# An antibody Fv against an Lrp/AsnC family transcriptional regulator

The target, an Lrp/AsnC family transcriptional regulator, has this sequence: MVNGYILVKTSAGTALRVLGEIKKIEQVTKACAVAGLYDIIVEFSVERVEDTAKLIVDKIHAIEGVTDTQTFICVSS

The starting antibody Fv has these heavy and light chains: VH: QVQLVQSGAEVRKPGASVKVSCKASGDSFSNYIISWVRQAPGQGLEWMGSILPIYGMTAYAQKFQGRVTITADESTSTAYMELSSLRSEDTAIYYCARDSDPGAGFDSWGKGTLVTVSS VL: DIQMTQSPSTLSASIGDRVTITCRASEGISKRLAWYQQKPGKAPKLLIYKASNLQSGAPSRFSGSGSGTDFTLTISSLQPDDFATYYCQQDYKDSATFGGGTKLEIK

Here is the predicted structure of the unmutated complex.
Amino acid sequence: MVNGYILVKTSAGTALRVLGEIKKIEQVTKACAVAGLYDIIVEFSVERVEDTAKLIVDKIHAIEGVTDTQTFICVSS
Amino acid sequence: QVQLVQSGAEVRKPGASVKVSCKASGDSFSNYIISWVRQAPGQGLEWMGSILPIYGMTAYAQKFQGRVTITADESTSTAYMELSSLRSEDTAIYYCARDSDPGAGFDSWGKGTLVTVSS
Amino acid sequence: DIQMTQSPSTLSASIGDRVTITCRASEGISKRLAWYQQKPGKAPKLLIYKASNLQSGAPSRFSGSGSGTDFTLTISSLQPDDFATYYCQQDYKDSATFGGGTKLEIK
């Protein structure tokens, strides 16, 4: 299992809905709303890094209201 | 099937507070957005606020900001809406509703709780 | 908050008529628009979600269309059970605002 984090920026006033849609993604283990430059921090776990991590990012970008993401892959546990 | 069971009718004086409950039965509670919508006699539907219980995240209508507090208790599958500083204009039926798939509308509604504010 | 302007406020029609109700959003909401039916003394009932998807159990004579800011609800052949008040609602933003309603009355 490989762990990672995705920082998500949303359009104003969409964070609750976007968070609700993100929680439906199977590989997402935790998500929370945050204050700052980004609006949501997503934690995920995958068995294979390259293809599966990109699929999660693509699913998040498909959510209406998502304007930006940045992905961090844990290199050690 | 999800049923949303609301607490009974309430009567309050102006200046008081009221807290209405909404208990979900059937499906998982924490993963669904619960929203509060009111309707004054002869008037339209008015969204008050929403909560996603698993993360405790809320959103409130600007009109009610500072007067409404929405909470949830995951252990009892119950959402609450508290409205403070009541006025006669707050006399309405208060509904809870669930959005089973975010952005797919409110597909389950409680029967409503009548709150009457009178002196 | 996004303002939802619904028209007409009251509509008189006869059984068998084709009925169209419109809803306009103050800013773009993509297809994140729902339609509800409400009868006196009852909670609203979801008819259409995501602008054009018919809710399970809703009659097929109901259809929805639109994207962006302009939306319509259509009843292809009005039945006695359809006399009610109809509301549109945006669910693009967390502030899930409703239109003012359209009361559909028998002519």

The site centres on a target helix running from Ala15 to Lys24, together with the loop that leads into it, Ser11 to Thr14, and a second loop carrying Glu64. The heavy chain lies along the helix, against Leu16, Leu19 and Gly20, while the light chain meets its first turn and both loops. Residues are numbered sequentially along each chain, not by an antibody numbering scheme. All structures and outcomes described here are predictions, and none comes from an experiment.

## Along the target helix

The first variant, heavy-chain S50D/A59W/D101N/P102T, scores far below the starting design. Originally, heavy-chain Pro102 in CDR-H3 rests on target Gly20, Glu21 and Lys24, while Ser50 and Ala59 only graze target Leu16, and Asp101 grazes target Lys24. The variant cannot be placed reliably on the target. Losing the rigid proline ring or putting a charge beside Leu16 could be responsible, but the changes cannot be separated.

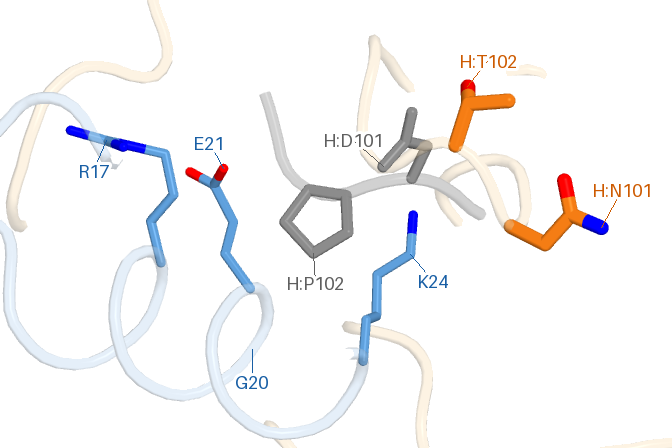
Heavy-chain P102T/D101N laid onto the earlier design's pose, with old side chains in gray, new ones in orange, and target Arg17, Gly20, Glu21 and Lys24 in blue. In every panel, a dashed line is a polar contact in that particular model; the description keeps to bonds found in a majority of the models.

Light-chain D94S is predicted to weaken binding greatly. In the starting design, this CDR-L3 aspartate lies against target Gly13, Thr14 and Leu16, pairs its backbone with that of Gly13, and hydrogen bonds to the backbone of Ala15, Leu16 and Arg17. The first turn of a helix exposes amide groups and carries a partial positive charge, so the carboxylate probably acts as a cap. Serine, shorter and neutral, presumably cannot do the same, and no dependable binding mode emerges.

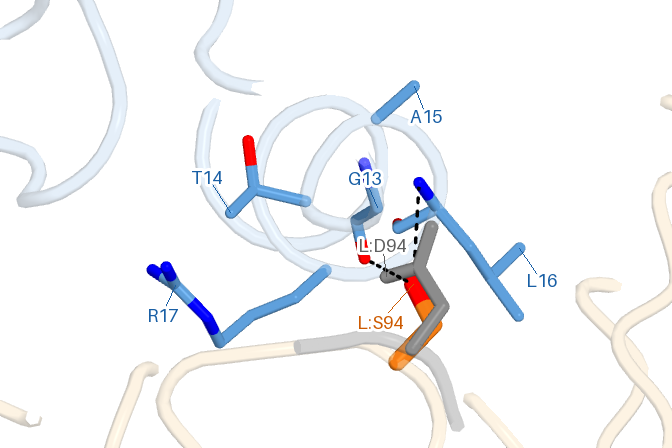
Light-chain D94S beside target Gly13 to Arg17.

Combining heavy-chain Y55I with light-chain D94L also scores far below the start. The tyrosine, in CDR-H2, originally contacts target Leu19 and Ala31, but the new contacts are too uncertain to describe. Leucine has roughly the shape of aspartate without its hydrogen bond acceptors, so loss of the cap is a plausible cause, although Y55I may contribute.

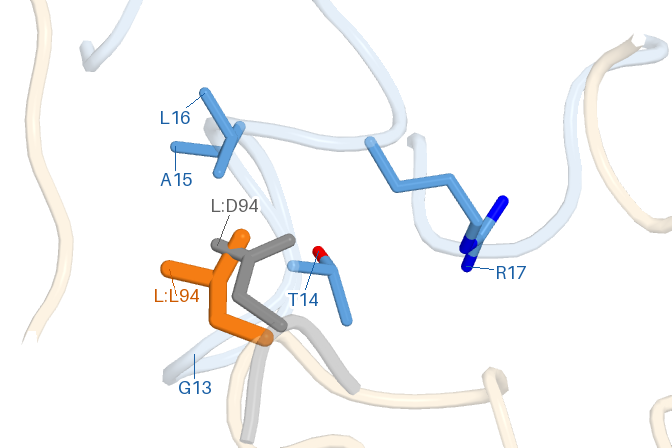
Light-chain D94L laid onto the earlier design's pose, with target Gly13 to Arg17.

## The heavy-chain side of the site

Heavy-chain N31P leaves predicted binding about unchanged and is not carried forward. In CDR-H1, the asparagine only brushes target Lys23, whereas proline packs against it and forms a backbone hydrogen bond to it. Elsewhere, heavy-chain Leu52 gains contact with target Leu16, and light-chain Arg32 loses its packing against target Glu64. New local contacts therefore need not improve the design as a whole.

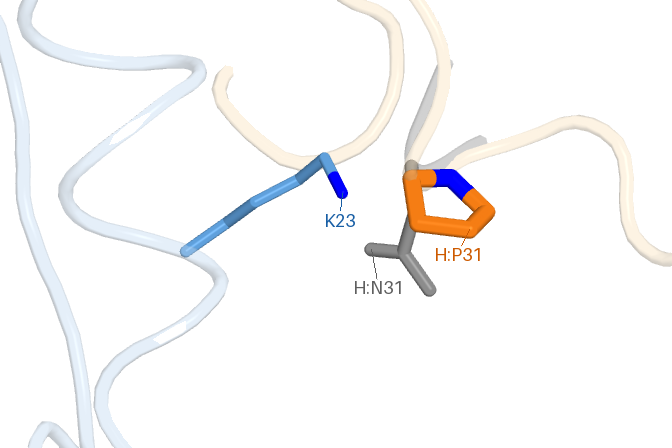
Heavy-chain N31P beside target Lys23.

Heavy-chain Y55A together with light-chain D91W is predicted to strengthen binding, and this variant becomes the best design so far. The alanine gives up the tyrosine's packing against target Leu19 and Ala31, retaining only a slight touch on Leu19. The tryptophan keeps the backbone hydrogen bond to target Arg17, while light-chain Lys93 loses its bond to the backbone of target Ala12. These contacts do not explain the gain, and neither change can be credited alone.

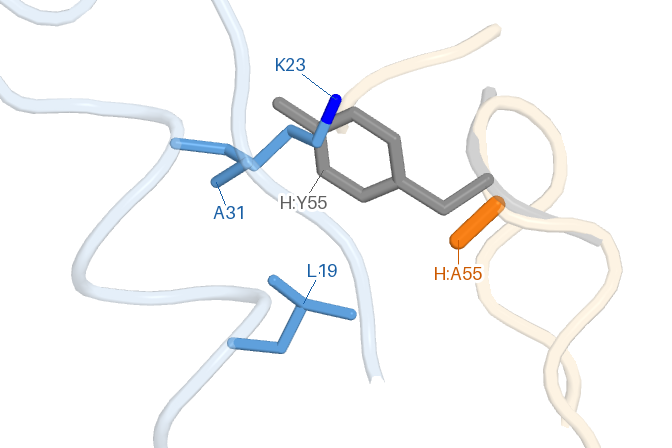
Heavy-chain Y55A with target Leu19, Lys23 and Ala31.

On this new background, heavy-chain N31T scores far below the best design so far. The asparagine has no stable contact with the target here, yet the threonine variant has no well-defined placement. The contacts offer no explanation, particularly as proline is tolerated at this position in the starting design.

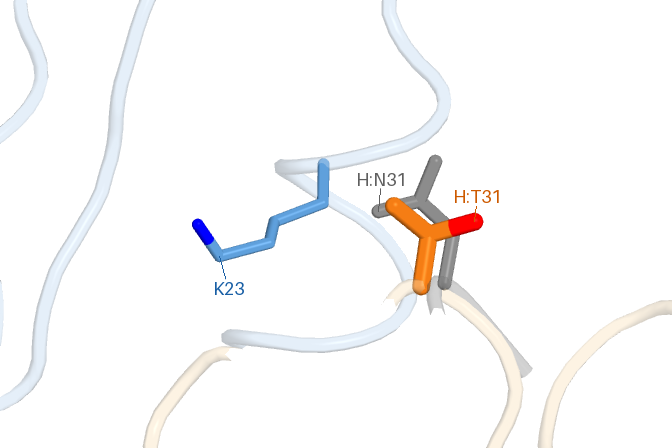
Heavy-chain N31T near target Lys23.

A large loss of binding is also predicted for heavy-chain I33Y. The isoleucine, in CDR-H1, lightly touches target Leu16 and Arg17, and with tyrosine the arrangement of the complex becomes uncertain. One possibility is that the added length and polar hydroxyl fit poorly against the nonpolar surface around Leu16.

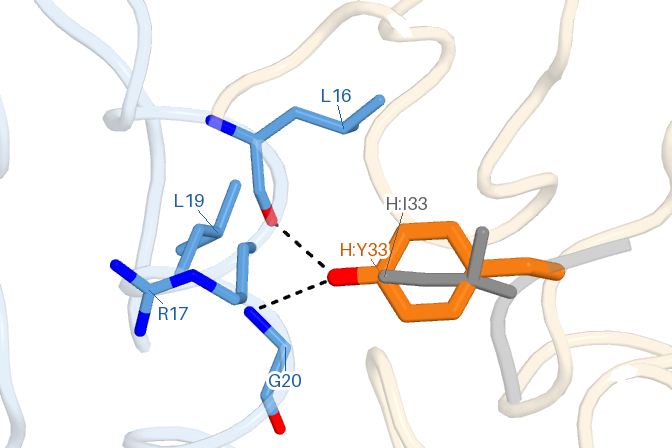
Heavy-chain I33Y facing target Leu16, Arg17, Leu19 and Gly20.

## The charged patch and the first helical turn

Heavy-chain S100G/D101N/P102R with light-chain R32K falls far below the best design so far. Before the changes, heavy-chain Ser100 makes a backbone hydrogen bond to target Lys24, Asp101 has no lasting contact, and Pro102 sits against the helix. Light-chain Arg32 forms salt bridges with target Glu21 and Glu64, but also lies against the like-charged target Arg17. No reliable complex is obtained afterwards. Adding glycine and removing proline may loosen CDR-H3, and the new arginine may be repelled by Lys24, though neither effect is isolated.

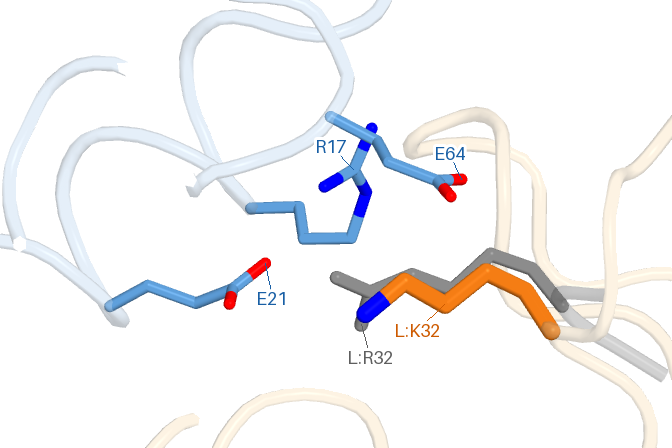
Light-chain R32K among target Arg17, Glu21 and Glu64.

Pairing heavy-chain P102L with light-chain D94Q is predicted to weaken binding sharply. The variant replaces both the ring lying over target Gly20 and the charge at the start of the helix, and its own contacts cannot be assigned. Glutamine can accept hydrogen bonds, but it is neutral and longer than aspartate, which probably makes it a poorer cap.

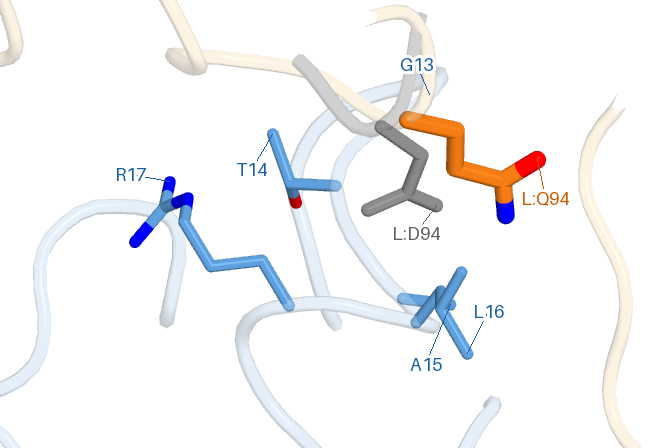
Light-chain D94Q with target Gly13 to Arg17.

The variant carrying heavy-chain N31L/T58M and light-chain S30R/D94M scores far below the best design so far. Of the replaced heavy-chain residues, Asn31 makes no consistent contact and Thr58 only skims target Leu16. The light-chain residues do more, with Ser30 hydrogen bonding to target Glu64 and Asp94 to the helix backbone. With no trustworthy structure for the variant, methionine's inability to replace the carboxylate is a likely but unproven cause.

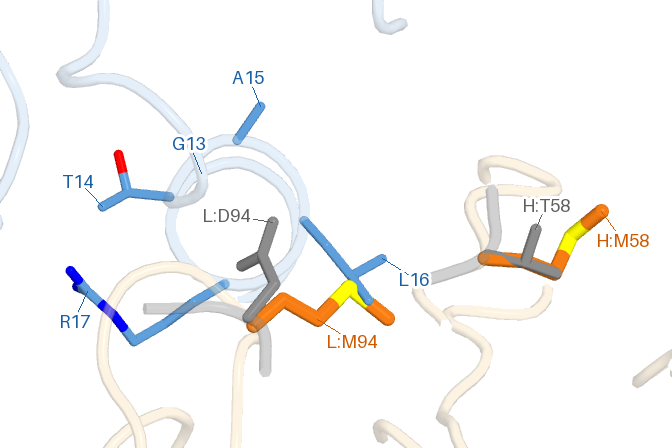
Light-chain D94M and heavy-chain T58M laid onto the earlier design's pose, with target Gly13 to Arg17.

For heavy-chain S50T with light-chain D94E, predicted binding is again much weaker. Threonine adds a methyl group where serine scarcely reaches target Leu16, and glutamate keeps the negative charge while extending it by one carbon. Even so, the antibody finds no convincing position on the target. This suggests that the cap depends on reach as well as charge, although an effect of S50T cannot be excluded.

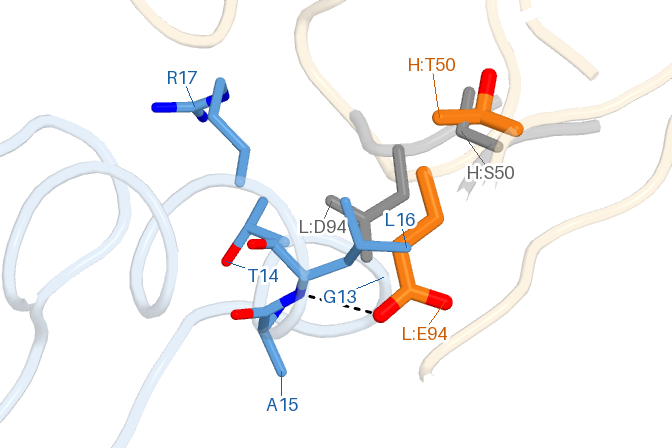
Light-chain D94E and heavy-chain S50T beside target Gly13 to Arg17.

## Around Arg17, Glu64 and Leu16

Light-chain Y92V scores far below the best design so far. This CDR-L3 tyrosine lies against target Thr14 and Glu64 and makes a backbone hydrogen bond to target Arg17. Its ring thus spans both target loops, which the short, branched valine probably cannot do. The variant's binding mode is left unresolved.

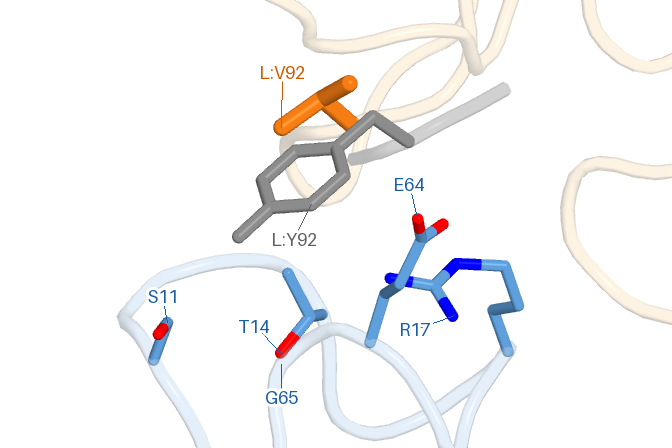
Light-chain Y92V laid onto the earlier design's pose, with target Ser11, Thr14, Arg17, Glu64 and Gly65.

Heavy-chain I33E with light-chain Y92F is predicted to weaken binding severely. Glutamate brings a charge to a position bordering the nonpolar target Leu16, while phenylalanine keeps the tyrosine's ring but lacks its hydroxyl. No secure placement results, and since either change could be responsible, this variant does not establish that the hydroxyl is required.

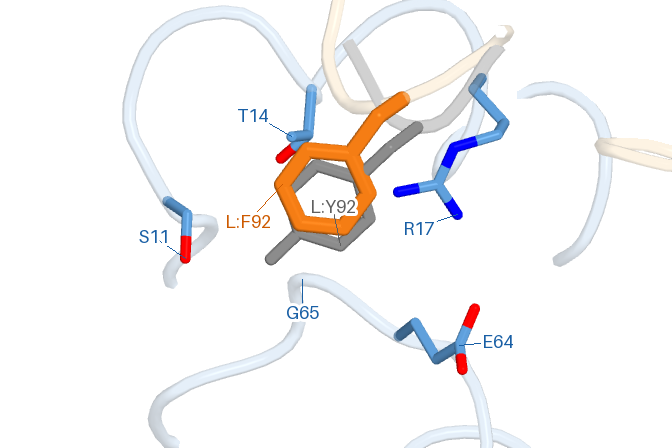
Light-chain Y92F laid onto the earlier design's pose, near target Ser11, Thr14, Arg17, Glu64 and Gly65.

Light-chain R32L scores above the best design so far and is carried forward. Leucine in this CDR-L1 position forfeits the salt bridges to target Glu21 and Glu64, but packs against Arg17 and Glu64 without placing a positive charge beside Arg17. Further packing appears between light-chain Trp91 and target Arg17, light-chain Ser30 and target Glu64, and heavy-chain Leu52 and target Leu16. Relief of repulsion and a closer fit seem to outweigh the lost salt bridges.

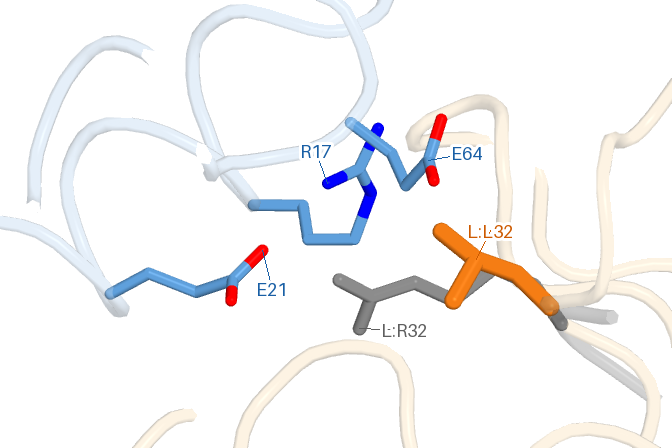
Light-chain R32L among target Arg17, Glu21 and Glu64.

Adding heavy-chain N31D/I33F/F106L/D107G is predicted to strengthen binding further, and all four changes are kept. Where heavy-chain Ile33 contacts target Leu16, phenylalanine also covers Gly20, whose lack of a side chain leaves room for a flat ring. Heavy-chain position 31 shifts its glancing contact from target Lys23 to Lys24, and heavy-chain Met57 loses contact with target Ala15. Positions 106 and 107 have no persistent target contact before or after. The added nonpolar packing is a plausible source of the gain, and would point to the hydroxyl as the problem with I33Y, but no variant tests I33F alone.

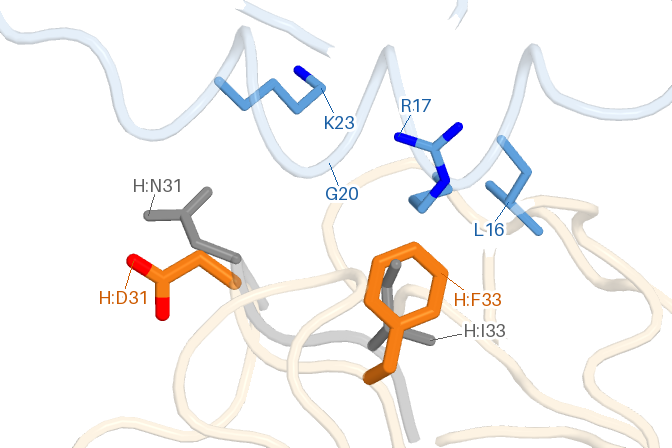
Heavy-chain I33F/N31D with target Leu16, Arg17, Gly20 and Lys23.

Heavy-chain D31E/F33I/T58V with light-chain Y92N scores far below the best design so far. The light-chain asparagine retains the backbone bond to target Arg17, but loses the tyrosine's hydrogen bond to target Ser11 and its packing against Thr14, Glu64 and Gly65. Heavy-chain Ile33 no longer covers target Gly20, while positions 31 and 58 remain marginal. Heavy-chain Met57 trades target Ala33 for Ala15, and light-chain Trp91 stops packing against target Arg17. Removing the two aromatic rings probably explains much of the decline, though their shares are unknown.

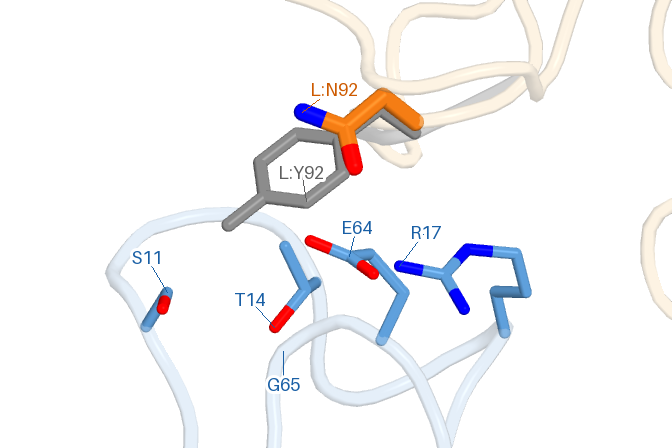
Light-chain Y92N with target Ser11, Thr14, Arg17, Glu64 and Gly65.

## The interface as a whole

The best design overall carries heavy-chain N31D/I33F/Y55A/F106L/D107G and light-chain R32L/D91W. It scores far above the start, and its interface is predicted with moderate confidence.

Its sequence is: VH: QVQLVQSGAEVRKPGASVKVSCKASGDSFSDYFISWVRQAPGQGLEWMGSILPIAGMTAYAQKFQGRVTITADESTSTAYMELSSLRSEDTAIYYCARDSDPGAGLGSWGKGTLVTVSS VL: DIQMTQSPSTLSASIGDRVTITCRASEGISKLLAWYQQKPGKAPKLLIYKASNLQSGAPSRFSGSGSGTDFTLTISSLQPDDFATYYCQQWYKDSATFGGGTKLEIK

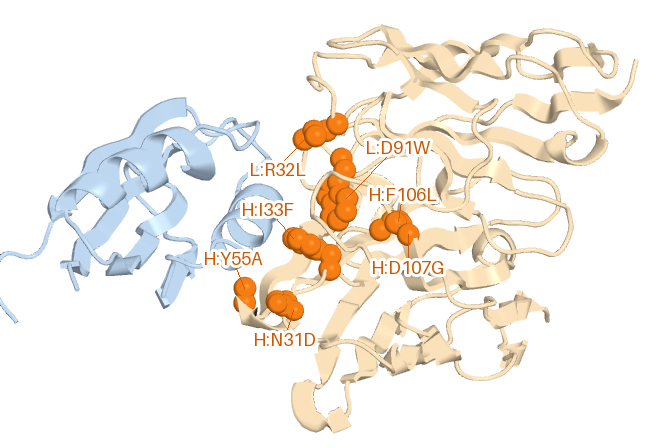
The whole final complex, with the target in pale blue, the binder in pale orange, and side chains that differ from the start as orange spheres.

The predictions most clearly favor three light-chain features, each supported by a single-change variant: aspartate at 94 to cap the target helix, tyrosine at 92 to span the neighboring loops, and a nonpolar leucine in place of arginine at 32, beside target Arg17. On the heavy chain, they favor a nonpolar surface along the helix, with Phe33, Leu52 and Met57 around target Leu16 and Pro102 over target Gly20. That support is less direct, resting on modelled contacts and combined changes, and heavy-chain Ala55 and light-chain Trp91 are favored only as a pair.

The predictions argue against replacing light-chain Asp94, probably even with glutamate, and against shrinking light-chain Tyr92 or placing positive charge beside target Arg17. On the heavy chain, they disfavor threonine at 31 and tyrosine at 33, and more tentatively a charge at 33 or the loss of Pro102.